Target, an archaeal ferredoxin: MAKYKVEINPRENCISDMVCVSICPDVFEMSPEDNKSQIVEKYRADKANIAVGIVPEDLKSCVEDAAAACPVQIIHVTKAE

Starting antibody Fv: VH: QVQLQESGPGLVKPSETLSLTCTVSGFSVSKYFLHWVRQAPGKGLEWLGVILLTGRTKYNTPFTSRLTISVDTSKNQFSLKLSSVTAADTAVYYCARDEGPSLDHWGQGTLVTVSS VL: EIVLTQSPDFQSVTPKEKVTITCRASQSVTKFLHWYQQKPDQSPKLLIKHASELESGIPSRFSGSGSGTDFTLTINSLEAEDAATYYCQQSLGISLTFGQGTKLEIK

Computed backbone of the complex, before any changes:
């Protein structure tokens, strides 16, 4: 089964428009610490790294749509294998 | 020169399905989020829904049971179907392109009248 | 749902006057609020994005301000061609809403 790496980089450029959360709430949430986008804990590769996640194939389309919608282009989706 | 143009029947009978096509040029439908917005005569703008790059859709809540937005990338078109129409669905229908902050390009609009 | 309420619904204005239109959101949209102009029998035209950023090609007499829930569109020294209906629109997330509109007519 294919898996996909999702990375928010550079996360400090997030403009907090909630677009990624609105599109793909299963993967993205707003951080209570700085109100910037982060990966939900369920999908973090490293729990301490809030900017990087690994998602299953059935979430590919929603993370890709979120990446495309990001006005500052900080969401990157690549095949993990 | 980005252009969007709505087309379809101007008259639809009550209870039938309203069907419109937006033909675009100057950009690919596969690279932008694309919206439908309508405006009843003398009234304000009402957002209907959006189709995202992968074909996933989001609809305004009152329309979730009746609205279908779809895309045909080979024809560079996207479309609207609204089922079970009534006179309340009489409006000018606009297609529009989303370039990240807002709707930067709109079609000219097409009036659809729902009448017997 | 985020409701946008514009004020006034209608205003009769004189050329050269300063005109102010307001938009109030039912919850904070931060700066993700945009303004459109719609002339009779035309499609809407984007004027201002992100509360205060003037769209390319829009005259400098138009300006916007505000954040959170309270936003203002200002037309300094109104011109006759500015007679139109003005709409605010929020984009917090991907589900859009529009204000009900403010119609400006020339006296």
């Amino acid at each position: 089964m294919a898996k996909y790496k999702v990375e928010i980089n550079p996360r400090e450029n997030c403009i907090s428009d909630m677009v990624c959360v609105s599109i793909c709430p299963d993967v993205f949430e707003m951080s209570p610490e700085d109100n910037k986008s982060q990966i939900v804990e369920k999908y973090r590769a490293d729990k301490a790294n809030i900017a990087v996640g690994i998602v299953p194939e059935d979430l590919k389309s929603c993370v890709e749509d979120a990446a495309a919608a990001c006005p500052v282009q900080i969401i990157h989706v690549t095949k993990a294998e | 020169q980005v252009q969007l143009q709505e087309s379809g029947p101007g008259l639809v009978k009550p209870s039938e399905t309203l069907s419109l096509t937006c033909t675009v040029s100057g950009f690919s439908v596969s690279k932008y989020f694309l919206h439908w917005v309508r405006q009843a005569p003398g009234k304000g703008l009402e957002w209907l829904g959006v189709i995202l790059l992968t074909g996933r859709t989001k609809y305004n809540t009152p329309f979730t049971s009746r609205l279908t937005i779809s895309v045909d990338t080979s024809k560079n078109q996207f479309s609207l179907k609204l089922s079970s129409v009534t006179a309340a669905d009489t409006a000018v229908y606009y297609c529009a392109r989303d370039e990240g902050p807002s709707l930067d390009h709109w079609g000219q609009g097409t009036l659809v009248t729902v009448s017997s | 749902e985020i409701v946008l309420t514009q004020s006034p619904d209608f205003q009769s204005v004189t050329p050269k006057e300063k005109v102010t239109i307001t938009c109030r959101a039912s919850q904070s949209v931060t700066k993700f609020l945009h303004w459109y102009q719609q002339k009779p029998d035309q499609s809407p035209k984007l004027l201002i994005k992100h509360a205060s950023e003037l769209e390319s090609g829009i005259p400098s007499r138009f300006s916007g301000s505000g954040s959170g829930t309270d936003f203002t569109l200002t037309i300094n020294s109104l011109e006759a061609e500015d007679a139109a209906t003005y709409y605010c629109q929020q984009s917090l997330g991907i589900s859009l809403t529009f204000g009900q509109g403010t119609k400006l007519e020339i006296k």

The site comprised the target's I15 to I23 stretch, running from loop into helix, and the helical surface from S61 to A69. VL covered the first stretch, while VH lay across I23 and the second, with CDR-H2 gathered around D65. Numbering is sequential along each chain, and residues without a VH or VL label are the target's. All structures and binding effects here were computed, and none was measured.

The first mutant, VH T54->N, was predicted to bind far worse than the start. The threonine had packed against S61 and D65, hydrogen bonding to D65 through both backbone and side chain. The mutant could not be placed reliably, but asparagine probably could not reproduce the short reach of that hydroxyl.

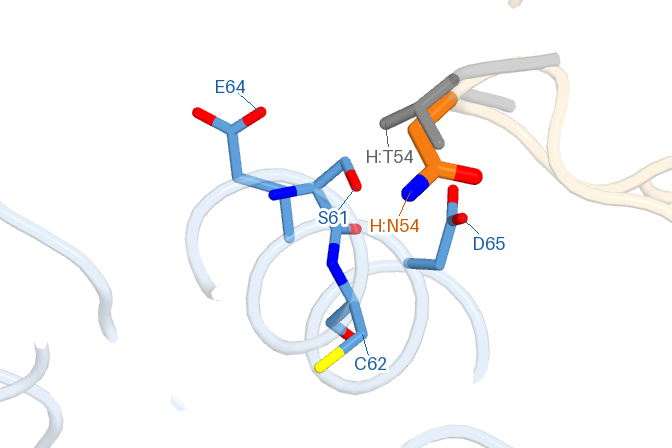
VH T54->N overlaid on the earlier pose near S61, E64 and D65, with the old side chain gray, the new one orange and target residues blue. These views use one predicted model apiece and draw its polar contacts as dashes; the description keeps to bonds found in a majority of the models.

VH L53->H + VL L92->Y also scored far below the start. VH L53 had rested on A68 with its backbone bonded to D65, and VL L92, in CDR-L3, had lain against D17 and M18. Polar rings may have fitted these leucine sites poorly, though without a trustworthy pose or separate edits, neither could be singled out.

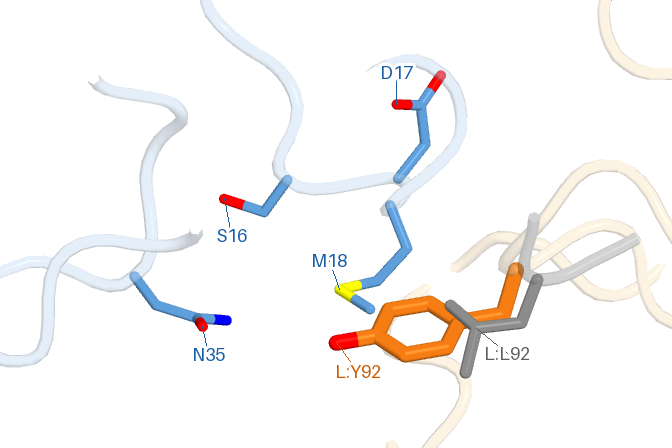
VL L92->Y beside target S16, D17, M18 and N35.

VH R56->V + VL S91->R ranked lower than the start. Valine could not supply the arginine's salt bridge to D65 or its hydrogen bond to the I23 backbone, while VL S91, which had only grazed D17, became much larger and charged. The new contacts were uncertain, and either edit could have been responsible.

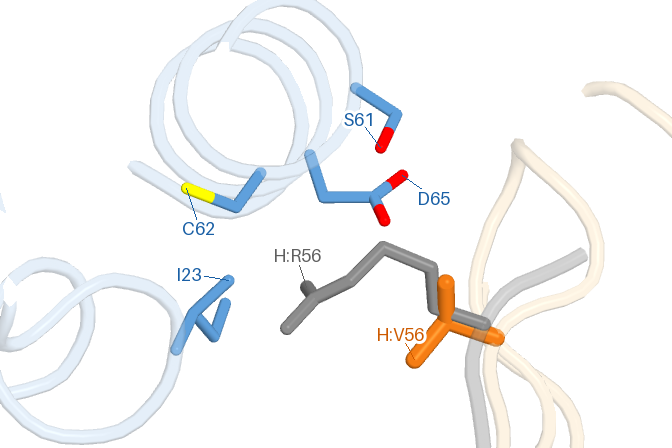
VH R56->V among target I23, S61, C62 and D65.

With VL F32->Y + VL I94->S, predicted affinity was much lower than at the start. VL F32, in CDR-L1, had covered I15, S16 and D17, and VL I94 had leaned on I23 with its backbone bonded to S22. No dependable pose emerged. Both edits put hydroxyls where nonpolar side chains had met the target, which may have spoiled the packing.

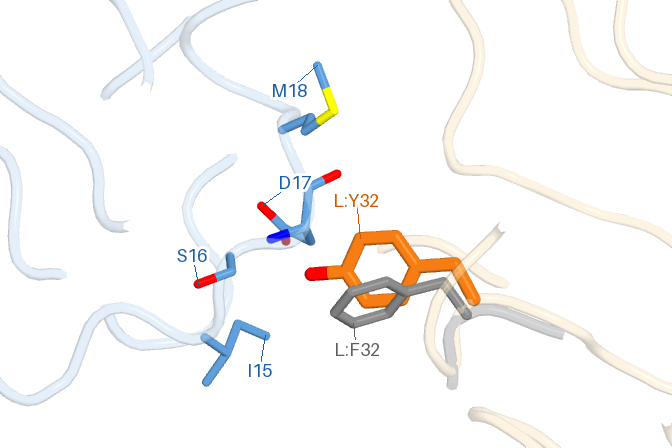
VL F32->Y overlaid on the earlier pose beside target I15, S16, D17 and M18.

VH R56->N was predicted to bind better and became the current lead. The salt bridge, the bond to I23 and the packing on S61 and C62 gave way to hydrogen bonds with S61 and D65. A compact, neutral amide apparently suited this helix face better than a long, flexible cation, despite the nearby acid.

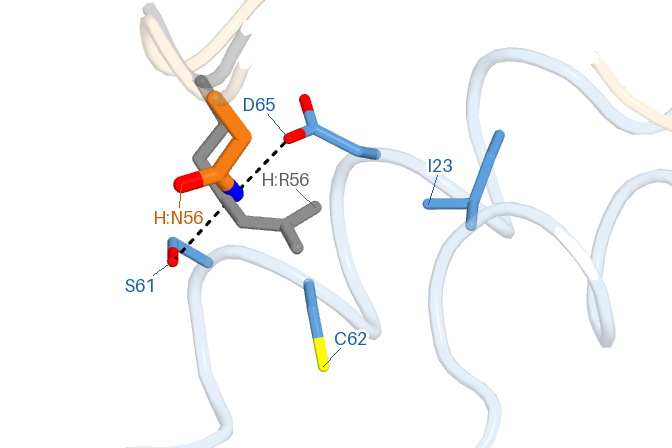
VH R56->N among target I23, S61, C62 and D65.

VH L53->V scored about level with the current lead and was not carried forward. Valine kept the backbone bond to D65 and the contact with A68, and added some packing on D65. A smaller aliphatic side chain seemed sufficient here.

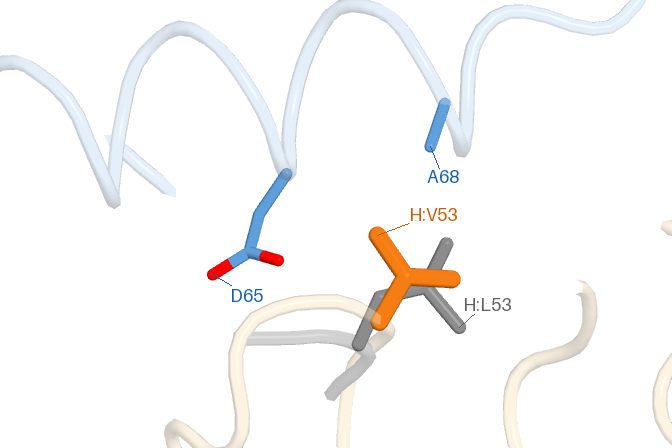
VH L53->V next to target D65 and A68.

VH L52->V + VH L53->I was computed to be strongly unfavorable relative to the current lead. VH L52 had spanned I23 and D65, linking the two parts of the site, beside VH L53 on A68. The mutant's placement was uncertain. Since VH position 53 had already accepted a beta-branched residue, shortening VH L52 was the likelier cause, though it was not tested alone.

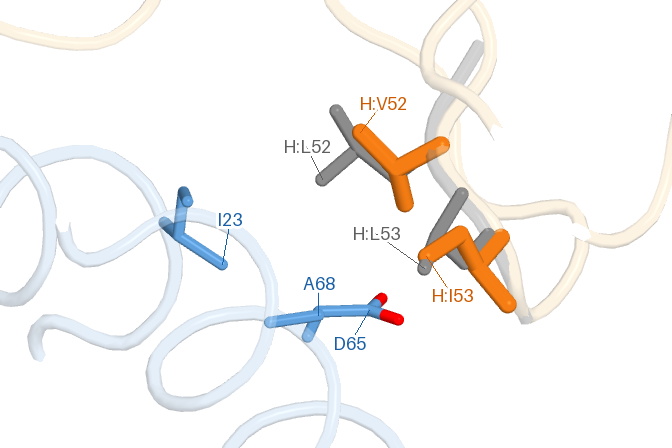
VH L52->V + VH L53->I near target I23, D65 and A68.

VH L52->V + VH K58->Y ranked far lower than the current lead. The leucine on I23 and D65 was again shortened, while VH K58, further along CDR-H2, had made no lasting contact with the target. Lost packing or the added ring could each have mattered, and there was no reliable structure to distinguish them.

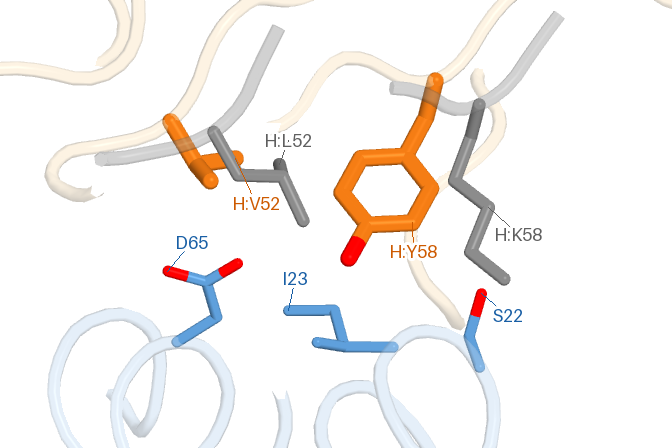
VH L52->V + VH K58->Y near target S22, I23 and D65.

VH L53->E was predicted to bind much worse than the current lead. Its contacts could not be assigned, but the edit put a carboxylate where leucine had touched A68, on a residue whose backbone had bonded to D65. Repulsion from that aspartate and the cost of desolvating a charge were plausible reasons.

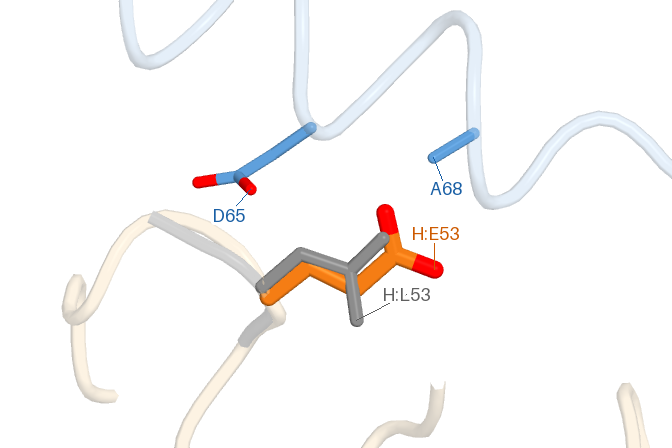
VH L53->E overlaid on the earlier pose next to target D65 and A68.

VH F33->L + VH D98->R scored far above the current lead and replaced it, with VH N56 retained. In CDR-H1, the phenylalanine had packed on I23 and A69, whereas leucine kept only A69. In CDR-H3, the aspartate had had no steady partner, and arginine merely brushed V19. These contacts did not explain so large a gain. Swapping a negative charge for a positive one may have suited this acidic target, but neither edit was tried alone.

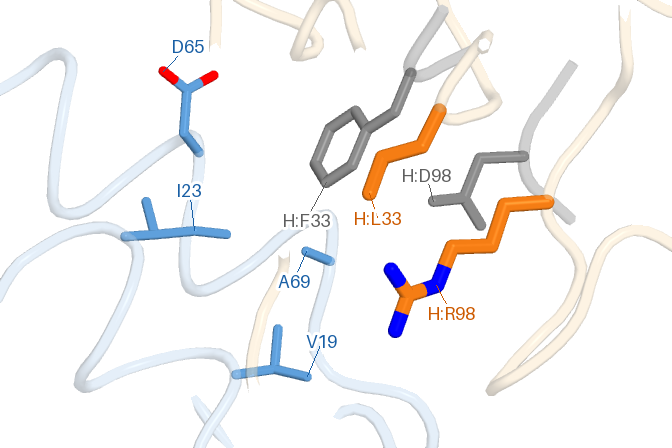
VH F33->L + VH D98->R with target V19, I23, D65 and A69.

For VH N56->S + VL F32->Y, predicted affinity was far lower than for the new lead, and the pose was unresolved. Serine may have been too short to bond to both S61 and D65, and tyrosine added a hydroxyl to the ring lying over I15 to D17. Both mutants carrying that tyrosine had fared badly, but each had a second edit.

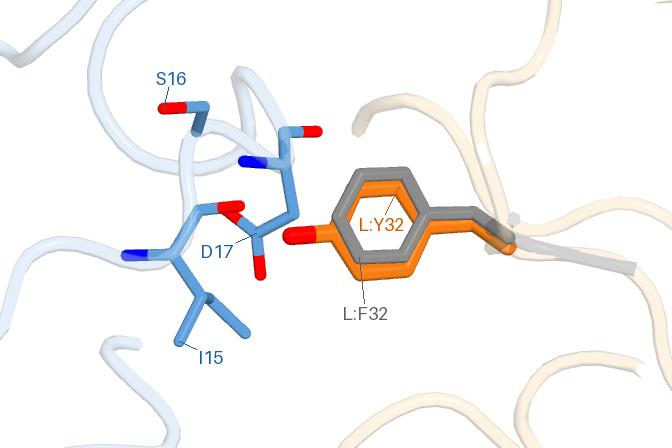
VL F32->Y overlaid on the earlier pose beside target I15, S16 and D17.

VL G93->A was computed to be highly unfavorable against the current lead. The glycine had made a backbone-to-backbone hydrogen bond with D17, bringing CDR-L3 close to the target loop. The mutant gave no convincing pose, but even a methyl group might have crowded that approach or disfavored the backbone conformation it required.

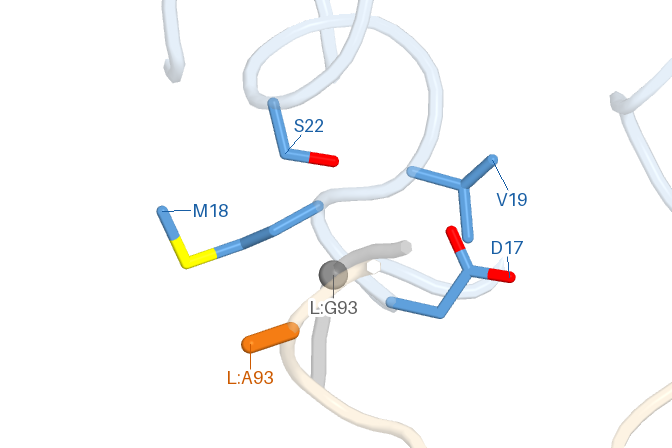
VL G93->A overlaid on the earlier pose near target D17, M18, V19 and S22.

VH N56->D ranked much lower than the current lead. Aspartate was nearly the same size but lacked the amide's hydrogen bond donor, and it brought a negative charge to a position that had bonded to S61 and D65. That chemistry was the likely cause, although the new contacts remained uncertain.

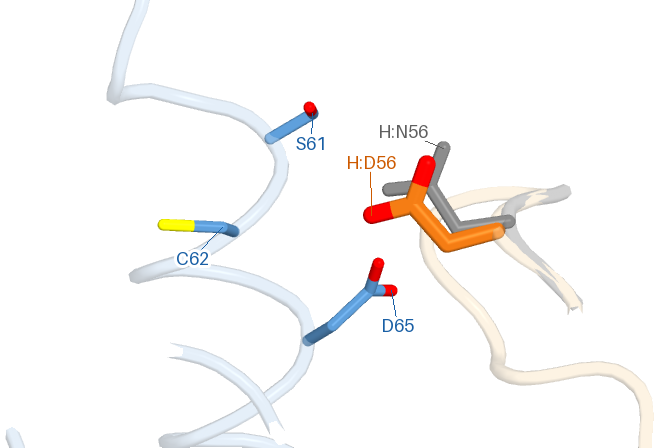
VH N56->D overlaid on the earlier pose among target S61, C62 and D65.

VH K58->Y, this time alone, was predicted to bind far worse than the current lead. The lysine had only skimmed S22 and I23, so lost contacts explained little, and the mutant could not be positioned with confidence. The ring may have been too bulky, or the positive charge may have helped at a distance.

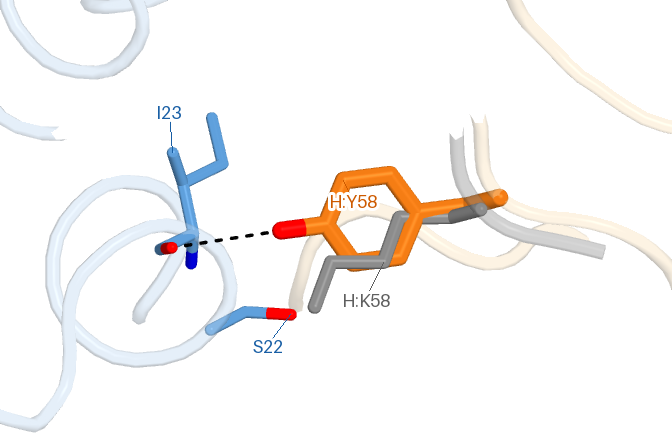
VH K58->Y beside target S22 and I23.

VH L52->Y scored far below the current lead. Leucine had fitted against both I23 and D65, and a larger, rigid phenol probably could not occupy the same space. No reliable pose was available to confirm this.

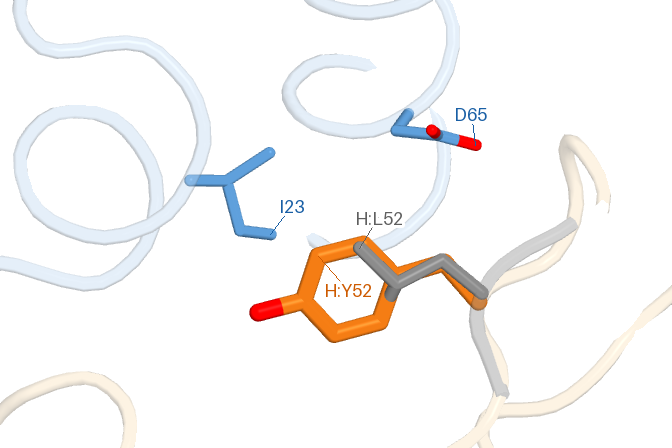
VH L52->Y overlaid on the earlier pose near target I23 and D65.

With VH N56->T + VL L92->F, predicted affinity was much lower than for the current lead. Threonine kept the hydrogen bond to D65 but lost the one to S61, while phenylalanine stayed on M18 but left D17. Each chain thus gave up a contact, and either loss could have contributed.

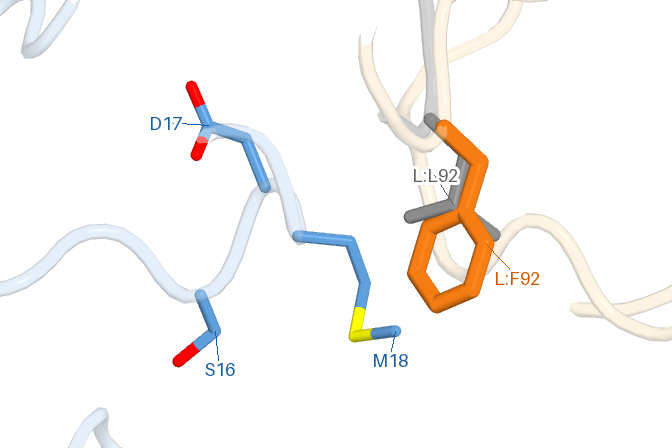
VL L92->F beside target S16, D17 and M18.

The best design overall carried VH F33->L + VH R56->N + VH D98->R. It ranked far higher than the start, and its interface was modelled with moderate confidence.

Final antibody Fv: VH: QVQLQESGPGLVKPSETLSLTCTVSGFSVSKYLLHWVRQAPGKGLEWLGVILLTGNTKYNTPFTSRLTISVDTSKNQFSLKLSSVTAADTAVYYCARREGPSLDHWGQGTLVTVSS VL: EIVLTQSPDFQSVTPKEKVTITCRASQSVTKFLHWYQQKPDQSPKLLIKHASELESGIPSRFSGSGSGTDFTLTINSLEAEDAATYYCQQSLGISLTFGQGTKLEIK

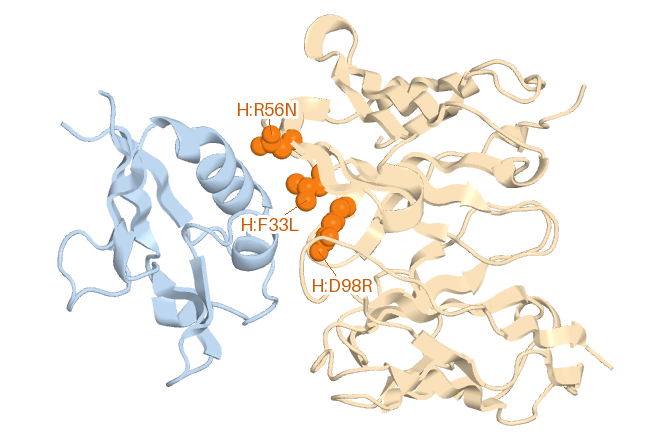
The whole final complex, with the target pale blue, the binder pale orange and the side chains that differ from the start as orange spheres.

Against this ferredoxin, the predictions favored a binder that surrounded D65 with neutral hydrogen bond donors: the backbone of VH positions 53 and 54, the hydroxyl of VH T54, and the amide of VH N56, which also reached S61. Beside these, they favored leucine at VH 52 against I23, leucine or valine at VH 53 against A68, and lysine over tyrosine at VH 58. VH L33 and VH R98 were favored as a pair. Along I15 to I23, the best design kept VL G93 for its backbone bond to D17, with nonpolar packing from VL F32, VL L92 and VL I94, although those three were only varied alongside other edits. The predictions argued against acidic side chains near D65, tyrosine at VH 52 or VH 58, and even a methyl group at VL 93.